The target is a nucleotidyltransferase domain-containing protein from Bacteroidota, possibly a single domain of it.

Target sequence: MTMQIPDKVKKQIKIHDPEAQVILFGSRARGDYHTDSDWDFLILVSDHLFSKAFKYQLWDELYQLELQYDVVITGLIHAKGEWAKRKITPLYESIAKDGIEA

Starting nanobody (VHH), numbered sequentially along the chain: QVQLQESGGGLVQTGGSLRLSCKASGRTFSILAMAWSRQAPGKQREFVASISWKGGRPYYSGSVKGRFTVSRDNAKETVYLQMNDLKPEDSAVYYCAAEVIDPVYRVTVDDVYWGRGTQVTVSS

Here is the predicted structure of the unmutated complex.
């Protein structure tokens, strides 16, 4: 039984925030990826847990997965409430159109 | 920390074309996700187009898809918006926006940076 990268990311993130949303986007979500393509995630965490320190703690989890599985992971980490306010920002529409909840 | 300077706005007739430019400085351009938004009088600012920080993949609002093209030139540190087949409803102040991806940790910096805007007016 081999868990896919999105499942592994979701598992590690939810250890720290069981209510987090993990959304795959980019070429991996669209299906037009190459073997070397990045794994791009939007990670929406509970507002009460969000801090700069928490964000980097979650990135450390992603970095360990990068090392273990020899992949490149980009984690865009936001509080749920703050993300809802970013509708006109550069990344919001791309993720809204292409994203897949992990 | 990121400065954005828009140019290229002006008055144009319906059916005409304009090309907007946004010069970015203060951070390495390749780590900036870039977008164009617009705001007409009495309306909320709305998304127009964006272009990703890697690979340069564009995204468009439904109202401009097929008429507008966003692109980036990393060597000039500039993003462009080519606007064709302009309509009076395209009249607005057009704003450039940037989000920074932290190059070490590959996470977003919390701030969004905005330019001052450039006026586009499409006459009947």
């Amino acid at each position: 039984m081999t868990m896919q990268i999105p499942d592994k990311v979701k598992k590690q993130i939810k250890i720290h925030d069981p209510e987090a949303q993990v959304i795959l986007f980019g070429s991996r979500a669209r299906g037009d990826y190459h073997t070397d393509s990045d794994w791009d995630f939007l990670i929406l965490v509970s507002d009460h847990l969000f801090s700069k320190a928490f964000k980097y703690q979650l990135w450390d989890e992603l970095y360990q997965l990068e090392l273990q599985y020899d992949v490149v992971i980009t984690g865009l980490i936001h509080a749920k409430g703050e993300w809802a306010k970013r509708k006109i920002t550069p990344l919001y529409e791309s993720i809204a159109k292409d994203g897949i909840e992990a | 920390q990121v400065q954005l300077q828009e140019s290229g706005g002006g008055l144009v007739q319906t059916g005409g074309s304009l090309r907007l430019s946004c010069k970015a400085s203060g951070r390495t351009f390749s780590i900036l996700a870039m977008a164009w938004s617009r705001q007409a009088p009495g309306k909320q600012r709305e998304f127009v187009a964006s272009i990703s920080w890697k690979g340069g993949r564009p995204y468009y609002s439904g109202s401009v898809k097929g008429r507008f093209t966003v692109s980036r030139d990393n060597a000039k540190e500039t993003v462009y918006l080519q606007m064709n087949d302009l309509k009076p409803e395209d009249s607005a102040v057009y704003y450039c926006a940037a989000e920074v991806i932290d190059p070490v940790y590959r996470v977003t910096v919390d701030d969004v940076y905005w330019g001052r805007g450039t006026q586009v007016t499409v006459s009947s």

Every structure and effect described here was predicted by computer, and none was measured.

## Round 1: A33→L

A33→L enlarged a small hydrophobic side chain in the binder's CDR1. The starting nanobody, the first parent, could not be placed reliably on the target, so A33 had no known partners.

The substitution was computed to be unfavorable and was dropped. The variant's placement was also uncertain, leaving no contacts to explain the result.

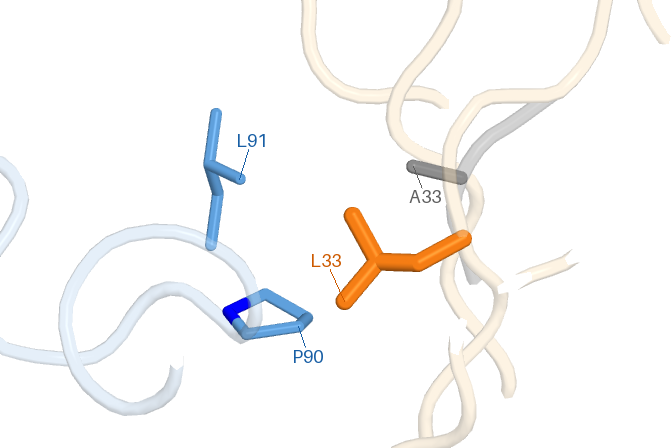
A33→L near target P90 and L91, with the old side chain in gray, the new one in orange and target residues in blue. In every panel, a dashed line is a polar contact in that particular model; the text counts only contacts that most of the models share.

## Round 2: K54→T

In CDR2, K54→T exchanged a long, positively charged side chain for a short, neutral one. What the lysine touched was unknown.

The predicted effect was negative. With neither version docked convincingly, the loss could not be traced to a particular interaction, and K54 stayed.

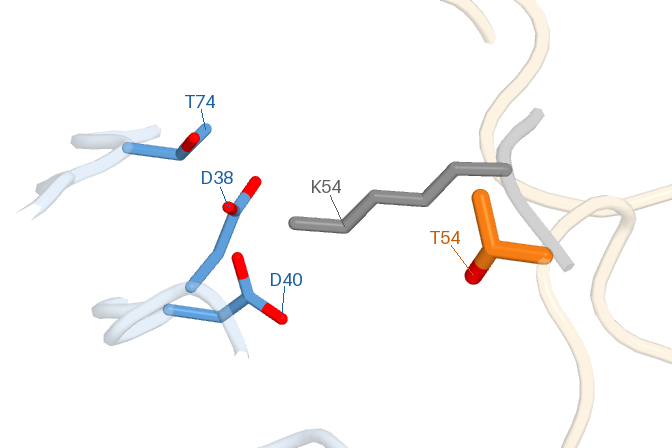
K54→T with target D38, D40 and T74.

## Round 3: A35→L and E99→W

A35→L added bulk in CDR1, while E99→W replaced a CDR3 acid with a large aromatic ring. Neither original residue had an assignable contact.

This variant was expected to be a weaker binder than the parent. It still lacked a dependable pose, and either substitution could have been responsible. Both were discarded.

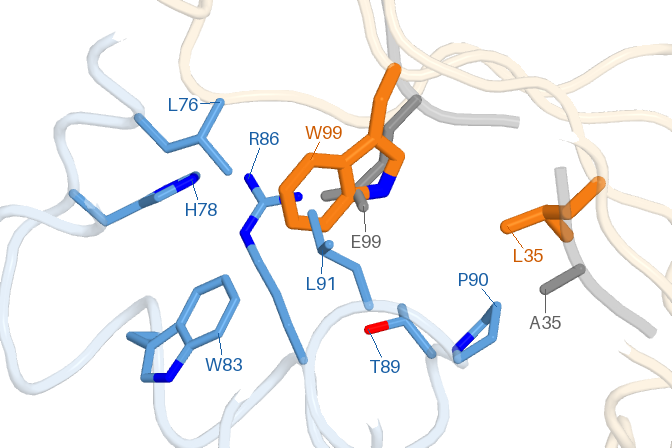
A35→L and E99→W with target residues including R86, P90 and L91.

## Round 4: K54→L and Y105→L

Leucine replaced both a charged CDR2 residue (K54→L) and an aromatic CDR3 residue (Y105→L), whose partners were undefined.

By the model, the variant was less likely to bind, and its orientation remained unresolved. Both variants lacking K54 had now fallen behind, although here the tyrosine's removal could also have mattered. The parent was retained.

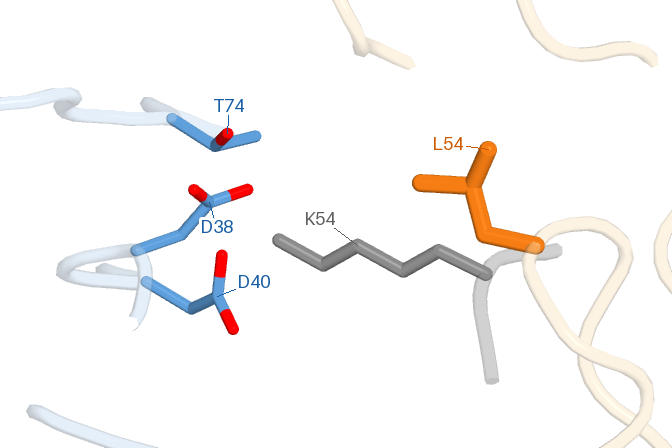
K54→L with target D38, D40 and T74.

## Round 5: T108→Y

T108→Y kept a hydroxyl group in CDR3 but moved it to the end of a much larger side chain. The threonine had no established contacts.

The change was predicted to be harmful and was not kept. No trustworthy complex emerged to show why.

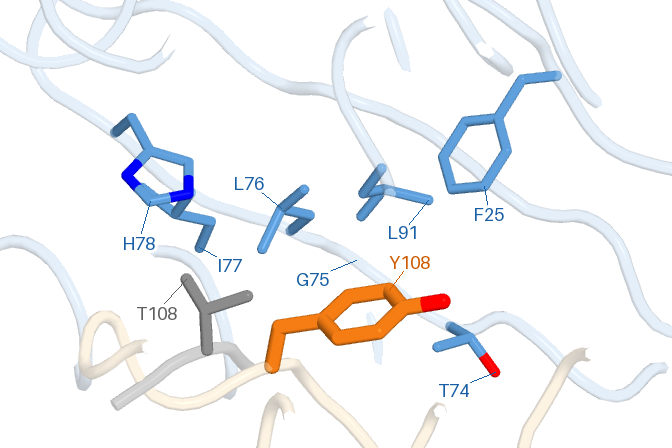
T108→Y with target residues including T74, G75 and L76.

## Round 6: A97→K and I101→W

A97→K introduced a positive charge at the base of CDR3, and I101→W enlarged a hydrophobic residue farther along the loop. Neither had a known partner in the parent.

The pair was computed to be unfavorable, again without a settled binding mode to explain it. A97 and I101 remained.

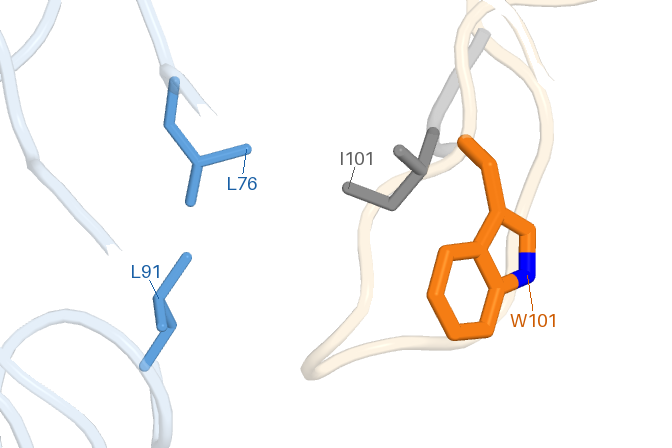
I101→W with target L76 and L91.

## Round 7: Y105→G and R106→S

Y105→G and R106→S stripped an aromatic ring and a positive charge from neighboring CDR3 positions, whose contacts were likewise undetermined.

A weaker binder was expected from this combination. Its position on the target was too uncertain to suggest a cause, so the starting sequence continued as the parent.

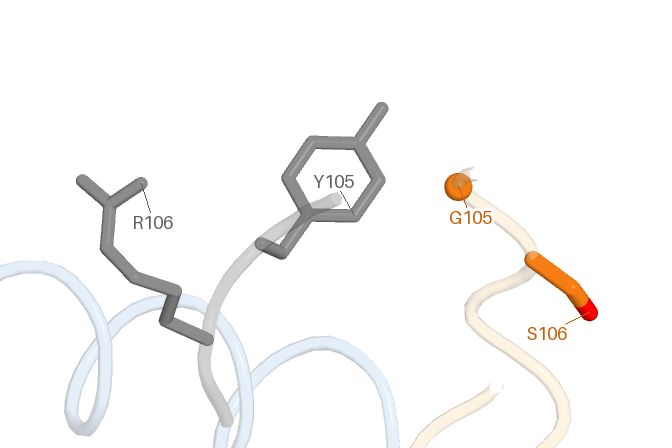
Y105→G and R106→S, with the old binder laid onto the new pose and no target residue close enough to draw.

## Round 8: A98→G

A98→G removed a single methyl group near the start of CDR3, where the alanine had no identifiable partner.

The predicted effect was positive, and the variant became the parent. The nanobody now adopted a credible pose, with G98 just grazing P90 in a target loop. So light a contact hardly explained the gain. Glycine's backbone freedom may have helped CDR3 settle in this sequence background.

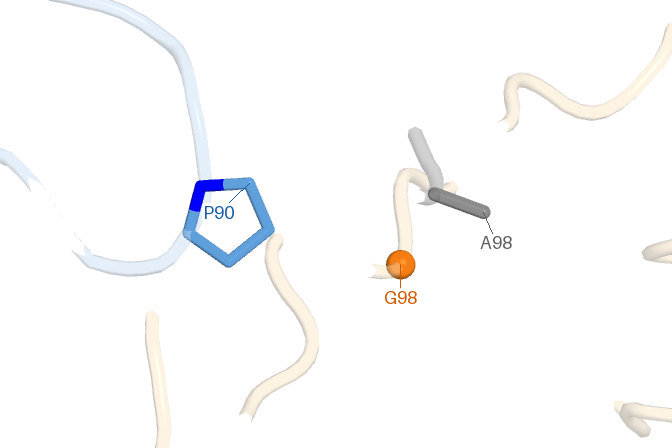
A98→G beside target P90.

## Round 9: V107→A and V109→D

Two CDR3 valines changed together, through V107→A and V109→D. V107 had rested against W59 on a target helix, whereas V109 had made no consistent contact.

The pair was predicted to be helpful and was carried forward. A107 still lay against target W59, D109 had no regular partner, and the pose shifted. Binder W53 gained contact with target L91, I101 with L76, and R106 with W59. Meanwhile, binder L32 left target L91, A33 left P90, and R106 left V72. The benefit may have come from this overall reseating, and neither substitution could be credited alone.

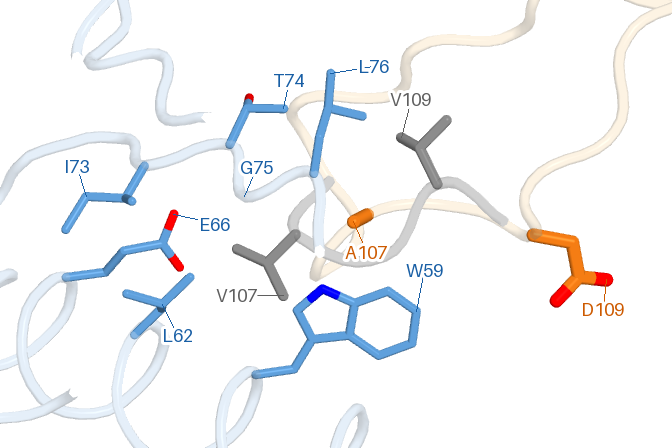
V107→A and V109→D with target residues including W59, T74 and L76.

## Round 10: R106→N

R106→N shortened and neutralized a CDR3 side chain that had leaned on target W59.

The variant was less likely to bind, by the model, and was rejected. N106 kept the W59 contact and formed a backbone hydrogen bond with target K55, but binder F47 lost touch with target I88, and I101 with L76. The new bond apparently did not make up for poorer packing elsewhere, which arginine's reach or charge may have supported.

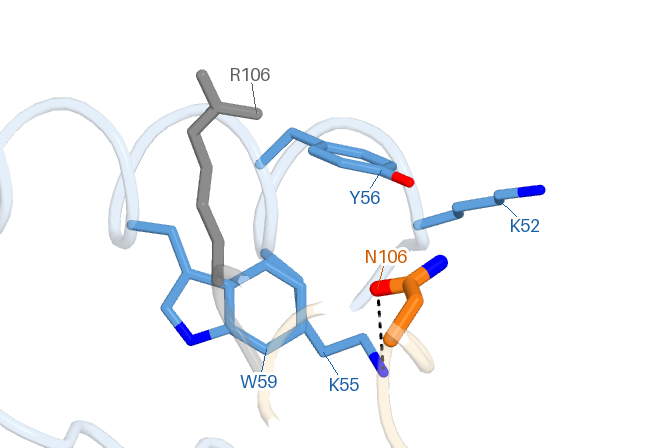
R106→N with target K52, K55, Y56 and W59, the old binder laid onto the new pose.

## Round 11: S30→G and G98→A

S30→G removed a CDR1 side chain with no lasting target contact. G98→A restored the original alanine where glycine had only brushed target P90.

Together they were computed to be favorable, giving a new parent. G30 stayed out of contact and A98 still only skimmed P90, but CDR1 engaged the target: binder L32 met L76 and L91, and A33 met P90. Binder S50 lost a hydrogen bond to the P90 backbone, W53 left target L91, and R106 left W59.

Better hydrophobic packing by CDR1 was a plausible cause, though the two substitutions were not separated. Glycine at 98 was evidently not required in this background.

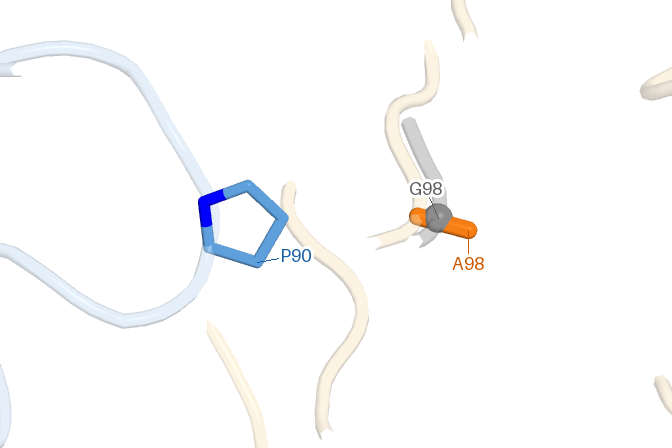
G98→A beside target P90.

## Round 12: P103→R

P103→R replaced a rigid CDR3 proline, which had no persistent target contact, with a long, positively charged residue.

The predicted effect was strongly positive, and the substitution was kept. R103 formed a salt bridge with D38 in a target loop and a hydrogen bond with T74 on a target strand. Binder T108 also switched from simply touching target W59 to hydrogen bonding with it and with the G75 backbone.

Arginine's length and hydrogen-bond donors suited this acidic, polar patch. Removing proline's backbone constraint may also have let the rest of the loop fit more closely.

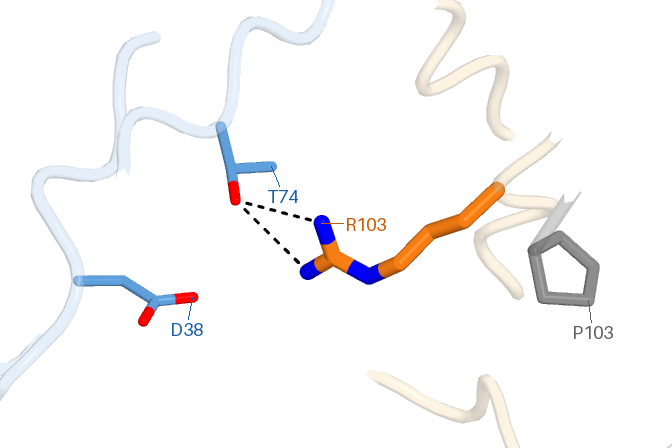
P103→R with target D38 and T74.

## Round 13: D109→E

D109→E lengthened a CDR3 acid by one methylene group. In the current parent, D109 formed a salt bridge with target K55 and lay against W59.

The substitution was predicted to be harmless but offered no clear gain, so D109 stayed. E109 preserved both interactions, suggesting that either acid could reach the flexible lysine. Elsewhere, binder R57 gained a salt bridge with target D98, while R103 lost its bridge to D38. That bridge could therefore disappear without an overall penalty, at least in this variant.

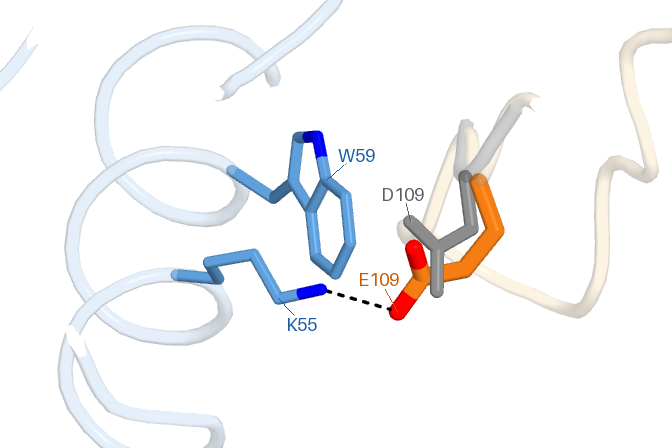
D109→E with target K55 and W59.

## Round 14: A98→G and V112→A

A98→G and V112→A trimmed both ends of CDR3. A98 had been at the fringe of target P90, while V112 had nestled against T89 and P90.

This variant was expected to be a much weaker binder and was discarded. It no longer had a reliable pose. Because earlier parents had docked with G98, suspicion fell on the loss of valine's hydrophobic cover over the target loop. However, V112→A was not tested alone, and glycine may have behaved differently here.

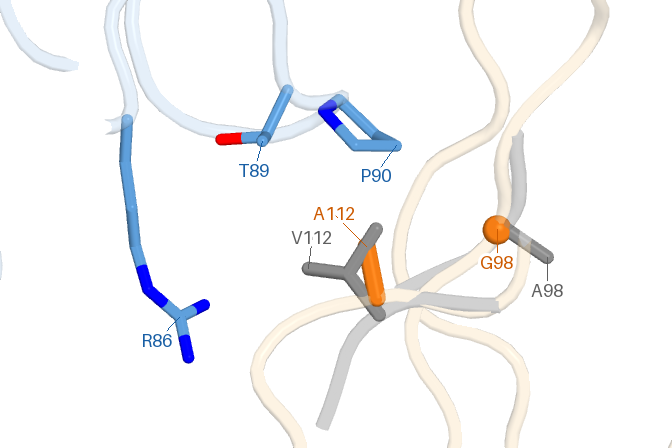
A98→G and V112→A with target R86, T89 and P90, the variant laid onto the parent's pose.

## Round 15: A107→L and T108→P

A107→L and T108→P altered adjacent CDR3 residues. A107 had sat against target Y56 and W59. T108 had touched T74 and hydrogen bonded to W59 and the G75 backbone.

The pair was computed to be unfavorable and was not adopted. L107 reached the same aromatic residues as alanine, but P108 only contacted W59, and binder R103 lost its salt bridge with target D38. Proline has neither a hydroxyl nor a backbone NH, so the missing hydrogen bonds were a likely cause, although leucine's bulk may have contributed.

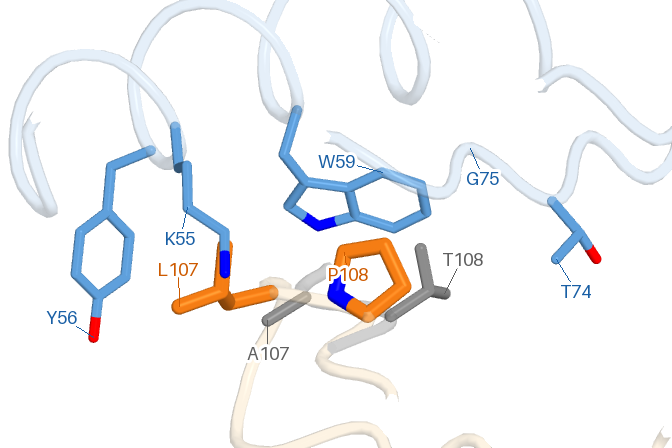
A107→L and T108→P with target K55, Y56, W59, T74 and G75.

## Round 16: A98→Y

A98→Y put a large aromatic ring at the base of CDR3, where alanine had made only marginal contact with target P90.

By the model, the variant was far less likely to bind, and A98 was retained. Y98 gained no more hold on P90 than alanine had. Binder R57 picked up a salt bridge with target D98, E99 hydrogen bonded to the L91 backbone, and R103 lost its bridge to D38. These exchanges did not explain so large a drop. The ring may have crowded the base of the loop, where only glycine and alanine had been accommodated.

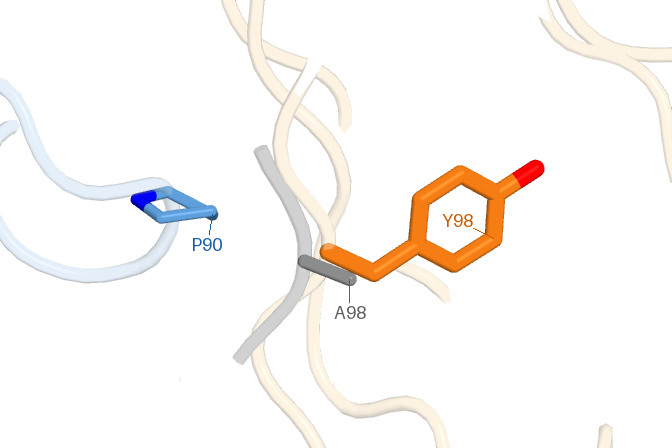
A98→Y beside target P90.

## Round 17: D110→H

D110→H replaced a CDR3 carboxylate with a largely neutral ring. D110 had touched target L76, hydrogen bonded to H78 and formed a salt bridge with R86.

The substitution was predicted to be very harmful and was dropped. H110 lay against L76 and H78 and kept a hydrogen bond to H78, but the R86 bridge was gone. Binder I101 also left target L76, and R103 lost both D38 and T74. New bonds from binder R57 to target D98, and from E99 to T89 and the L91 backbone, did not compensate. The negative charge at 110 probably helped anchor the whole loop.

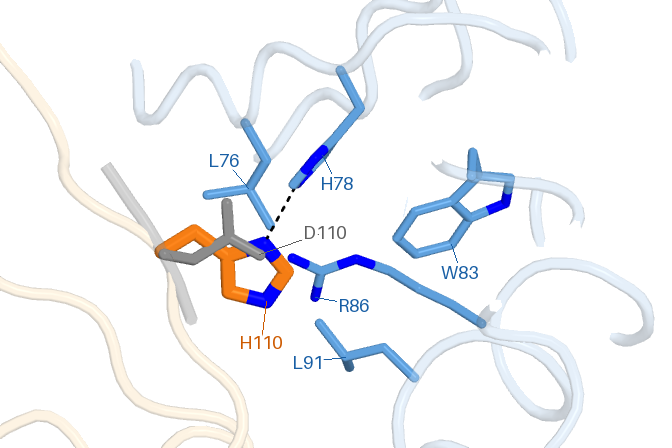
D110→H with target L76, H78, W83, R86 and L91.

## Round 18: D110→F

D110→F placed a nonpolar ring at the same position, where aspartate engaged target L76, H78 and R86.

The predicted effect was strongly negative, and the parent was kept. The variant could not be docked with confidence. Phenylalanine can supply neither a salt bridge nor a side-chain hydrogen bond, so both replacements pointed to a preference for a compact acid here.

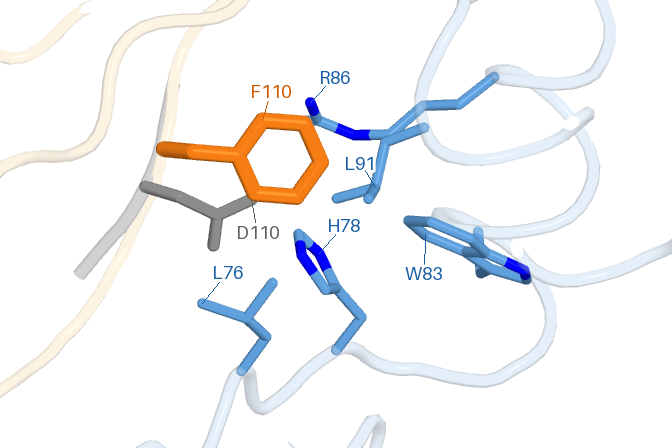
D110→F with target L76, H78, W83, R86 and L91.

## The resulting design

The best design overall came from round 12 and carried S30→G, P103→R, V107→A and V109→D. It had a confidently modelled interface and was expected to be a much stronger binder than the starting nanobody.

Final sequence: QVQLQESGGGLVQTGGSLRLSCKASGRTFGILAMAWSRQAPGKQREFVASISWKGGRPYYSGSVKGRFTVSRDNAKETVYLQMNDLKPEDSAVYYCAAEVIDRVYRATDDDVYWGRGTQVTVSS

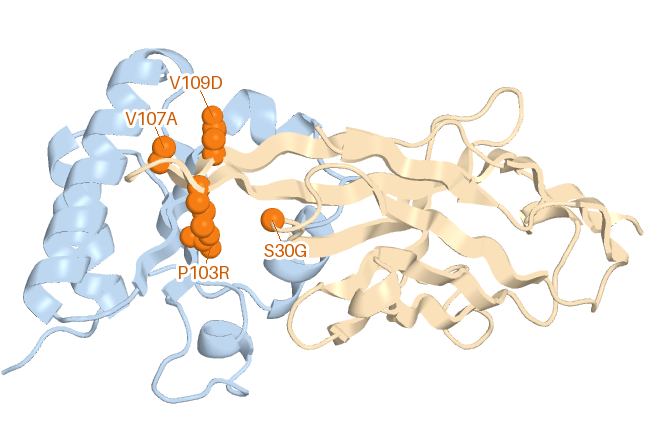
The whole final complex, with the target in pale blue, the binder in pale orange and side chains that differ from the start as orange spheres.

## What the target wants

The predictions favored a CDR3 with well-placed charged and polar residues. The clearest single-substitution evidence supported arginine at binder position 103, facing target D38 and T74, and aspartate at 110, facing H78 and R86. Either aspartate or glutamate suited 109, opposite target K55. T108 supplied hydrogen bonds to target W59 and G75, beside a small A107 against Y56 and W59. R106, preferred over asparagine, ended up paired with target D60 and resting on Y63.

The modelled interface also relied on hydrophobic cover for target L76 and the stretch from I88 to L91. Binder L32 and I101 met L76, while A33, A35, A97 and V112 surrounded P90, and framework F47 and W114 flanked I88. Around these, binder E99 paired with target R86, R57 with D32, and Y59 hydrogen bonded to D98. Most of these contacts were not tested individually.

The predictions argued most strongly against a bulky residue at binder position 98 and against replacing the acid at 110 with a ring. Shrinking V112 and putting proline at 108 also looked risky, though each was tried only alongside another substitution.